# Designing a helical minibinder against a bacterial peroxiredoxin

The site on this peroxiredoxin, from the Bacteroidota/Chlorobiota group, poses a problem of mixed chemistry. Aromatic and aliphatic side chains lie among charged and polar groups, so a binder has to cover greasy surface while accommodating the charges beside it. All structures and binding effects described here are computed estimates, which experiments would have to confirm.

Target sequence: MTIKTGDMIPEFSLNSFSHSDEVKKYSISDFKGKKNVLLVFFPMAFTGVCSEQNCTISDSLGDFASKDLEVLGISTDGTFVQKEFAKTKGIKYPLLSDFNREVIKKLGLVHDVFAHEQKETAKRAVVLINKEGEITYMEITENPGVQVKFDKLKEAVEALG

Starting binder sequence: SEEEREELFDELVDAMERRAKRKGEKLLLQEVLKIRSANDEFYRFYFDNYDSEQMRELIKAFQ

Co-folded model of the target and the binder:
């Protein structure tokens, strides 16, 4: 079942290594009652559209500062790949590894891989979640080569309480 | 091609190992050793997570 605006975000936990000396576990419930959350789903680190998505959102963090917003990137890349990606591209928010595809399957964000040579990846998406855990905005690009609409995302973040 | 991807993946794992040894990155070295000691199923799991474009960029990043 695919998540939609108005749903409560299902519980999940993922590991991150992108911004720490140790592998760190993030649970979505850690933010409930405390922070709004932006989940940035992308198919594959080090590819052009994924690099643009993460870099643009990372460069926009100052614009979101007044909204108590936690930004978390999610892909099926391993944690070591995500660490190098964040370092190389200057991504300032944590990247969370869904290497085993558990979260993208739970949320209905699995991209059907065209080539036989690759495992399933994440659809390109942005999912905005308020402090109550409700999804207030989302965009999923069914074609992974199509970028999310950053101006719409910014409007949705501004509408947060 | 599959053969080209396999050659790139070998190059990537080599780059990861050289970087881990050069910088004393124990967790990265453990990951390399896990990949190198993998049976066919586990190796395929890792290999299938990479495409050629990504491998080329990663090789550069681990240089």
């Amino acid at each position: 079942m695919t998540i939609k605006t108005g749903d409560m975000i299902p519980e999940f936990s993922l590991n991150s290594f992108s911004h720490s000396d140790e592998v760190k576990k993030y649970s979505i419930s850690d933010f409930k009652g405390k922070k709004n959350v932006l989940l940035v789903f992308f198919p594959m680190a080090f590819t052009g559209v994924c690099s643009e998505q993460n870099c643009t959102i990372s460069d926009s963090l100052g614009d979101f500062a007044s909204k108590d917003l936690e930004v978390l990137g999610i892909s099926t890349d391993g944690t070591f790949v995500q660490k190098e990606f964040a370092k190389t591209k200057g991504i300032k928010y944590p990247l969370l590894s869904d290497f085993n595809r558990e979260v993208i399957k739970k949320l209905g964000l699995v991209h059907d891989v065209f080539a036989h040579e690759q495992k399933e990846t994440a659809k390109r998406a942005v999912v905005l979640i308020n402090k109550e855990g409700e999804i207030t905005y989302m965009e999923i690009t069914e074609n992974p080569g199509v970028q999310v609409k950053f101006d719409k995302l910014k409007e949705a973040v501004e509408a947060l309480g | 091609s599959e053969e080209e991807r396999e050659e790139l993946f070998d190059e990537l794992v080599d780059a990861m190992e050289r970087r881990a040894k050069r910088k004393g990155e124990k967790l990265l070295l453990q990951e390399v050793l896990k990949i190198r000691s993998a049976n066919d199923e586990f190796y395929r799991f890792y290999f299938d997570n990479y495409d050629s474009e990504q491998m080329r960029e990663l090789i550069k990043a681990f240089q």

The binder has 63 residues in four helices. Helix 2 meets the target's Phe17 and Phe80, helix 3 lies against its Phe99 and Lys119, and helix 4 runs from its Met44–Thr47 loop to Val81 and Glu84. Each variant is built on and compared with the template, meaning the best design so far.

## 1. K34S

Binder Lys34, in helix 2, has no stable contact with the target. The predicted verdict on K34S is a loss, and the starting design remains the template.

The variant cannot be placed reliably on the target, which the contacts do not explain. Serine favors helices less than lisine-length side chains do, so the cost may lie within the binder's fold.

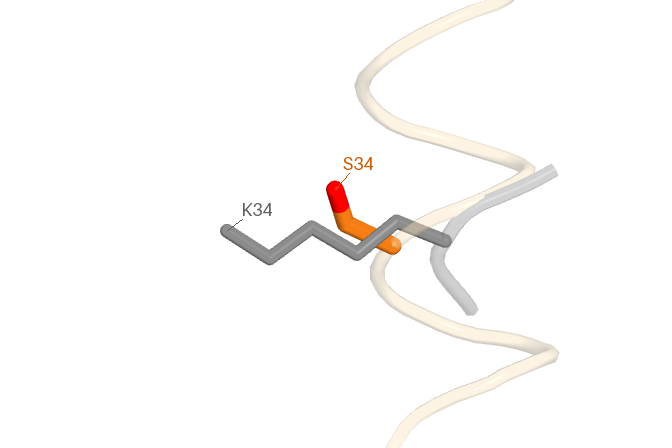
K34S, with no target residue near enough to draw; close-ups show the old side chain in gray, the new in orange and target residues in blue. Dashes in these pictures mark polar contacts in a single prediction; the text follows the consensus of the predictions, so the two can differ.

## 2. L28S + Y50G + E57L

Binder Leu28 in helix 2 rests on target Phe80, Tyr50 in the loop before helix 4 on target Val81, and Glu57 in helix 4 on target Phe46. Predicted binding deteriorates after these mutations, and the template stays.

No dependable binding geometry emerges. Serine and glycine both remove packing surface, a plausible cost, but no single mutation can be blamed.

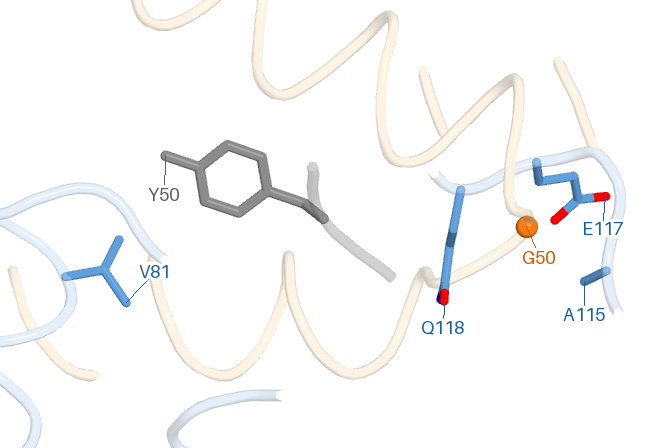
Y50G, overlaid on the earlier design's pose, with target Val81, Ala115, Glu117 and Gln118.

## 3. L28Y + D51N

Binder Leu28 touches target Phe80, while Asp51, in the loop before helix 4, lies against target Met44. In this variant the modelled interaction is weakened, so the template is unchanged.

Again the binder's placement is uncertain. One mutation enlarges a packing residue and the other removes a charge, and this comparison cannot separate their effects.

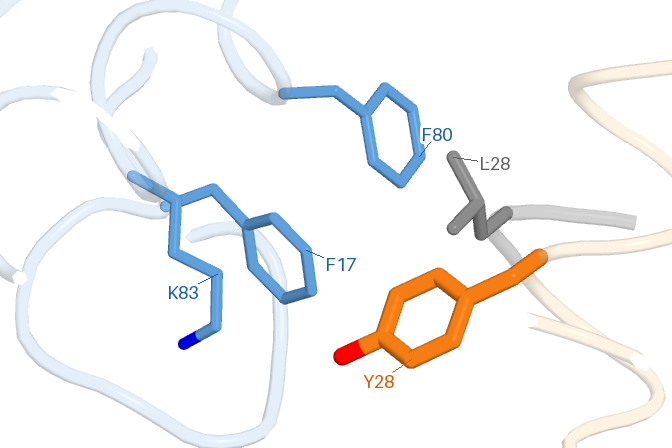
L28Y, overlaid on the earlier design's pose, with target Phe17, Phe80 and Lys83.

## 4. D48S + D51N + E53F

Binder Asp48, in helix 3, contacts target Lys119 and shares a backbone hydrogen bond with it. Asp51 touches target Met44, and Glu53 in helix 4 touches target Thr47. Together the mutations are predicted to strengthen binding, and all three enter the template.

Ser48 keeps the Lys119 interactions, Asn51 trades Met44 for a hydrogen bond to target Gln118, and Phe53 rests on Thr47. Shedding acidic groups may make this face easier to bury, though the credit is shared.

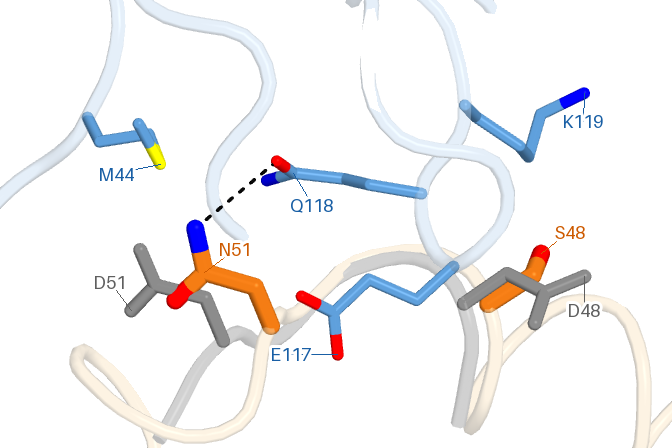
D48S + D51N, with target Met44, Glu117, Gln118 and Lys119.

## 5. L28Y

Binder Leu28, the partner of target Phe80, is mutated alone. The variant is predicted to perform far worse than the template and is dropped.

It has no well-defined position on the target. Tyrosine's rigid ring and hydroxyl probably fit poorly where leucine sits, which could also account for variant 3.

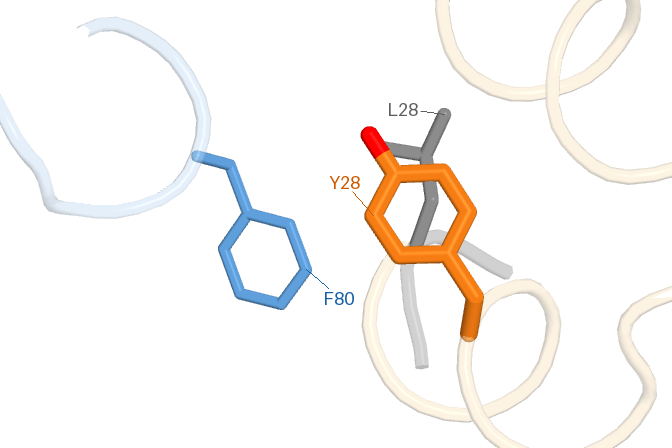
L28Y, overlaid on the earlier design's pose, with target Phe80.

## 6. F42K + F53L

Binder Phe42, in helix 3, makes no lasting target contact, and Phe53 lies on target Thr47. The pair is likely an improvement in the model, and becomes the template.

Lys42 stays off the target, while Leu53 keeps the Thr47 contact. The binder's Phe45 and Ser48 let go of target Lys119. Its Tyr50 gains a backbone hydrogen bond with target Gln118, and its Asn51 now touches target Met44 and hydrogen-bonds to Glu117. This rearrangement may underlie the gain, but which mutation drives it is unknown.

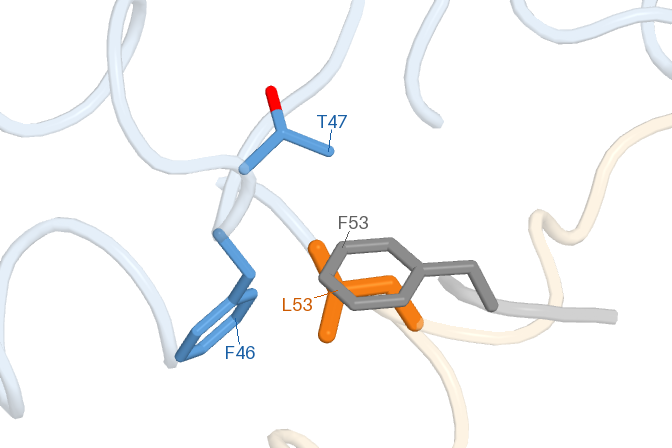
F53L, with target Phe46 and Thr47.

## 7. F62Y

Binder Phe62, at the end of helix 4, lies against target Glu84. The computed verdict on F62Y is a gain, and it is carried forward.

Tyr62 keeps the same partner, with no new hydrogen bond to explain the result. A hydroxyl-bearing ring may simply suit this charged surroundings better.

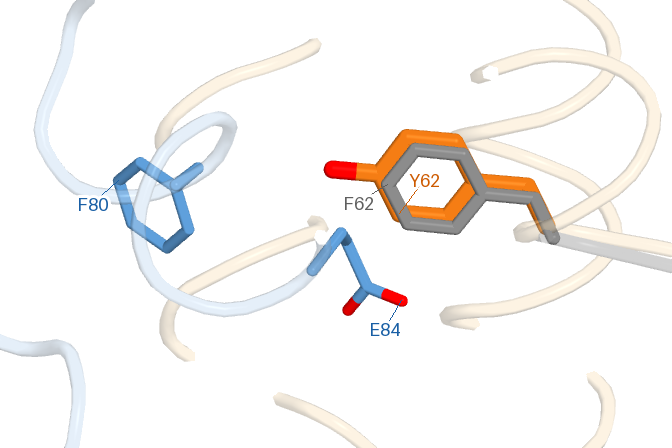
F62Y, with target Phe80 and Glu84.

## 8. L28Y + L53F

Binder Leu28 contacts target Phe80, and Leu53 contacts target Thr47. Modelled binding deteriorates sharply, and neither mutation is kept.

The model finds no convincing arrangement of the complex. Tyr28 is the main suspect, since it is very costly alone, so this says little about Phe53.

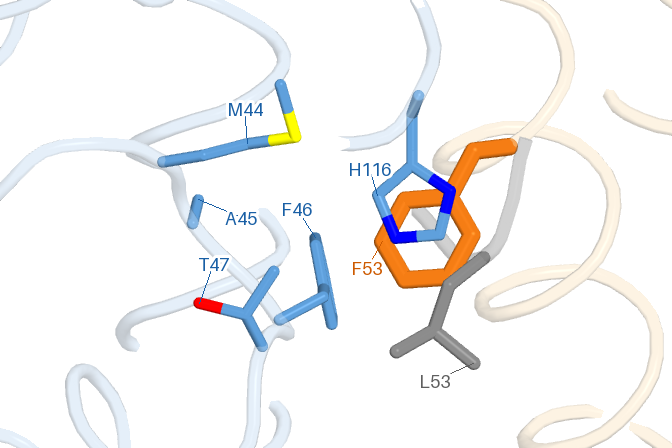
L53F, with target Met44, Ala45, Phe46, Thr47 and His116.

## 9. R5Y

Binder Arg5, in helix 1, lies against target Glu117 and forms a salt bridge with it. In the R5Y variant the predicted interaction is greatly weakened, and the template holds.

Tyr5 does not engage the target, and the binder shifts. Its Asn49 leaves target Phe99 and Arg101, while its Tyr50 swaps Gln118 for target Met44 and Asp77. The salt bridge probably helps orient this template.

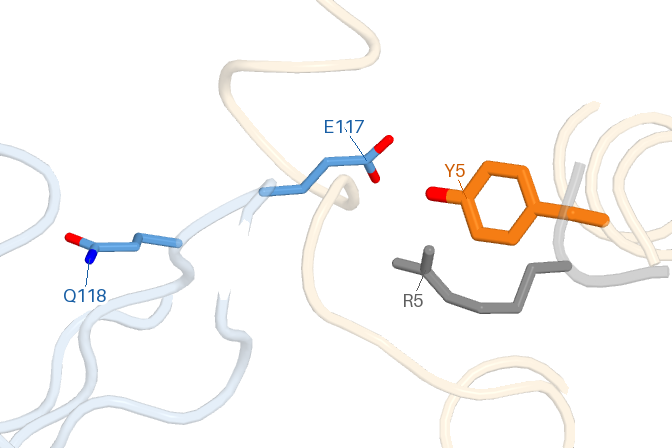
R5Y, with target Glu117 and Gln118.

## 10. R5E

The same binder arginine, paired with target Glu117, now has its charge reversed. R5E is predicted to weaken binding severely and is set aside.

Glu5 makes no stable contact, and the binder moves again. Its Phe45 and Asn49 leave target Phe99, which Lys42 picks up. Repulsion from Glu117 may contribute, but neutral tyrosine also fares badly, so the lost salt bridge is the likelier common cause.

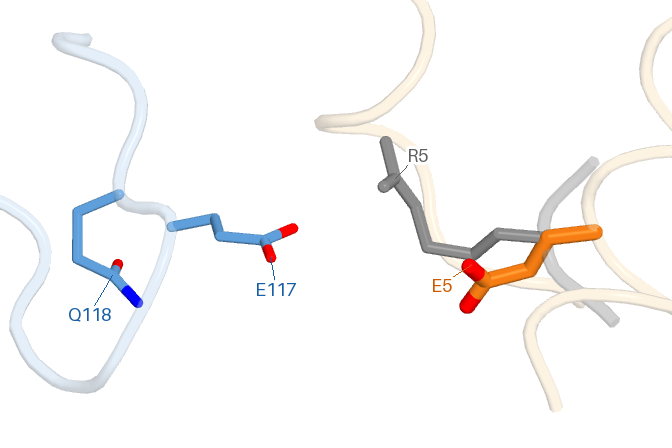
R5E, with target Glu117 and Gln118.

## 11. E2N + L53F

Binder Glu2, at the start of helix 1, has no regular target partner, and Leu53 touches target Thr47. The variant is predicted to outperform the template and replaces it.

Asn2 remains off the interface, while Phe53 now nestles among target Met44, Phe46, Thr47 and His116. Binder Leu27 moves from target Phe80 to Glu22, Ala61 reaches target Glu84, and Glu25 comes near that same like-charged residue. Binder Arg5 stops packing against target Glu117, and Phe45 leaves target Phe99.

The ring's broad contact is an attractive explanation, but E2N may contribute. Since variant 6 advances with the reverse mutation at 53, the ring's value may depend on context.

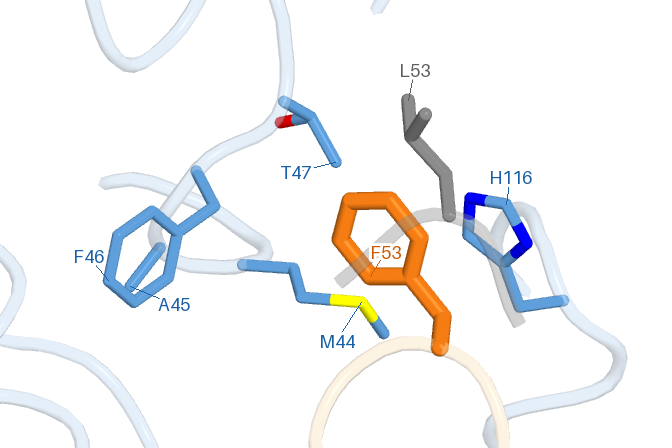
L53F, with target Met44, Ala45, Phe46, Thr47 and His116.

## 12. S37D

Binder Ser37, in helix 2, has no persistent target contact. S37D is likely a major setback in the model, and is not adopted.

Asp37 does not reach the target either, and binder Glu25 merely moves away from target Glu84. The contacts leave the loss unexplained; aspartate may disturb the binder's helix or its packing.

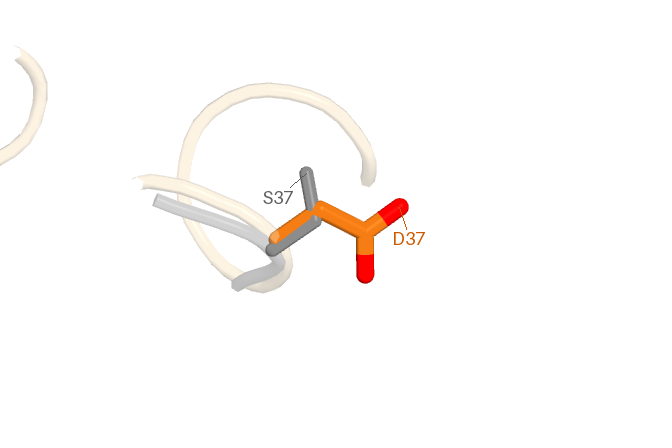
S37D, with no target residue near enough to draw.

## 13. F45K

Binder Phe45, in helix 3, no longer touches the target consistently in this template. The predicted verdict on F45K is a gain, and it joins the template.

Lys45 also lacks a target partner, so any benefit is probably indirect. Lysine may suit the position better than a hydrophobic ring with no target surface to cover.

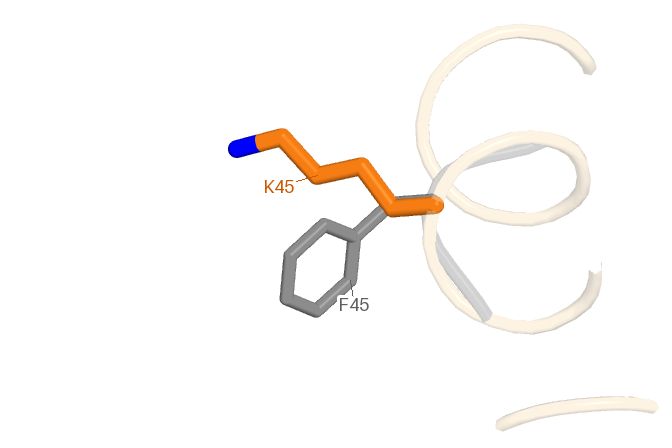
F45K, with no target residue near enough to draw.

## 14. N51D

Binder Asn51 hydrogen-bonds to target Gln118, and N51D restores the starting residue. Computed binding deteriorates steeply, so asparagine stays.

Asp51 has no stable partner, and the binder slides, breaking the salt bridge between its Glu25 and target Lys87. Aspartate is similar in size but cannot donate a side-chain hydrogen bond, and it puts negative charge near target Glu117. Either could explain the loss.

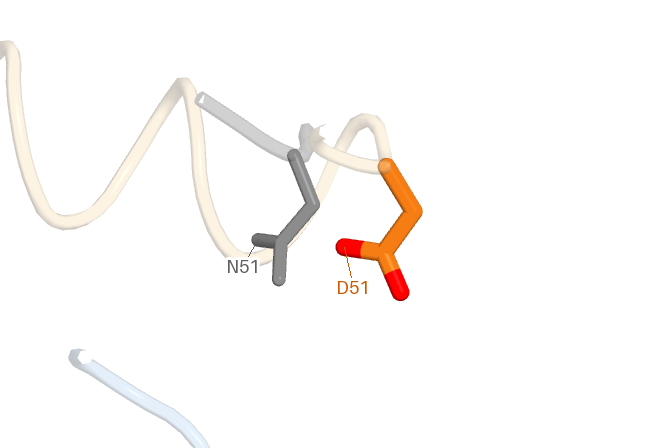
N51D, with the old binder overlaid on the new pose and no target residue near enough to draw.

## 15. F53T + A61V

Binder Phe53 sits among target Met44, Phe46, Thr47 and His116, and Ala61, further along helix 4, touches target Glu84. In this variant the modelled interaction is much weakened, and the template is retained.

Thr53 only grazes Phe46, while Val61 contacts both Phe46 and Glu84. The binder repositions, regaining the salt bridge from its Arg5 to target Glu117 but losing that from its Glu25 to target Lys87. Removing the ring probably hurts, although valine could also crowd the interface.

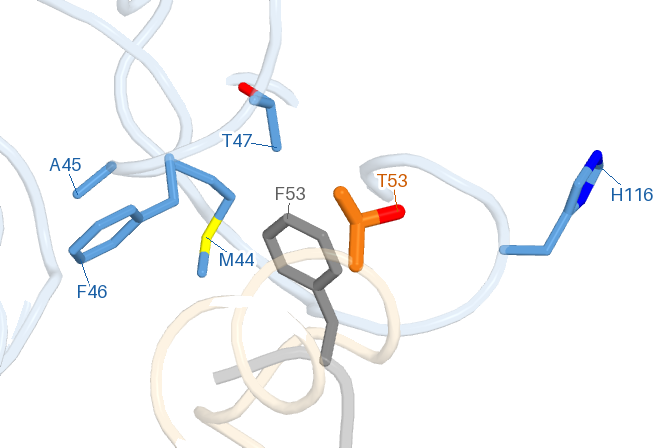
F53T, with target Met44, Ala45, Phe46, Thr47 and His116.

## 16. Q54E

Binder Gln54, in helix 4, hydrogen-bonds to target Asp77 and rests against Val81. Q54E is predicted to weaken binding greatly and is not kept.

The complex can no longer be modelled with confidence. Glutamate replaces a hydrogen-bond donor with a carboxylate facing Asp77, probably turning attraction into repulsion.

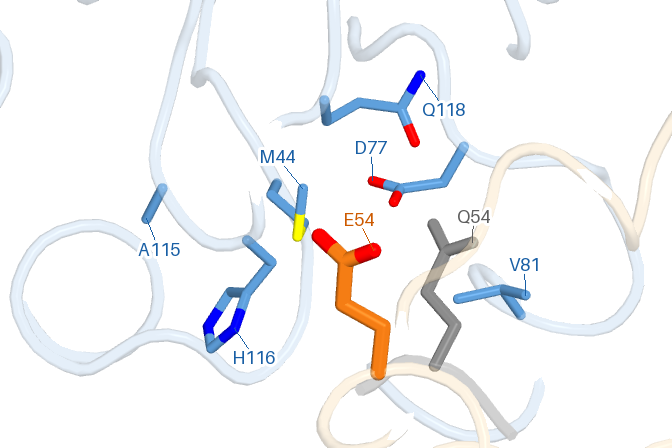
Q54E, overlaid on the earlier design's pose, with target Met44, Asp77, Val81, Ala115, His116 and Gln118.

## The resulting design

Variant 13 is the best overall, carrying E2N + F42K + F45K + D48S + D51N + E53F + F62Y. It is predicted to bind far better than the start, with a confidently modelled interface.

Final binder sequence: SNEEREELFDELVDAMERRAKRKGEKLLLQEVLKIRSANDEKYRKYFSNYNSFQMRELIKAYQ

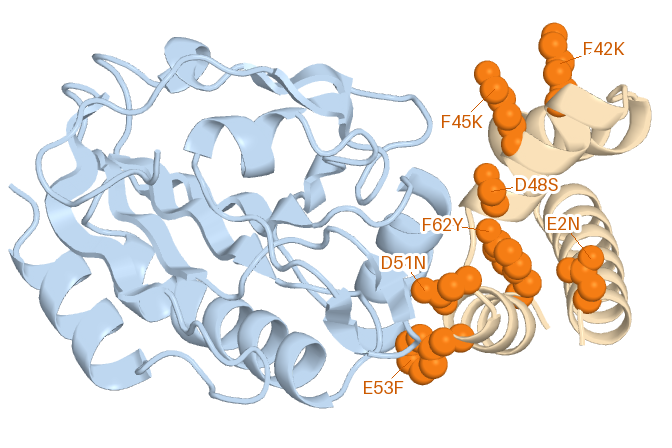
The final complex, with the target in pale blue, the binder in pale orange and side chains that differ from the start as orange spheres.

## What this target wants

The predictions favor an interface carried by helix 4 and the loop before it. Binder positions 51 and 54 call for neutral amides, hydrogen-bonding to target Gln118 and Asp77; the corresponding acids are very costly. Position 53 appears to want a large hydrophobic side chain against the target's Met44–Thr47 loop and His116, though it is never varied alone. Tyrosine is preferred to phenylalanine at 62, beside target Glu84.

On helix 2, the predictions favor leucine at 28 against target Phe80 and consistently disfavor tyrosine. Supporting contacts come from binder Tyr50 and Leu58 on target Val81, binder Leu27 on target Phe17, and salt bridges from binder Arg19 and Glu25 to target Glu84 and Lys87. Binder Arg5 matters while it pairs with target Glu117, although the final interface lacks that contact.

Binder positions away from the target count too: the predictions favor lysine at 45 once it has left the interface, and argue against serine at 34 and aspartate at 37.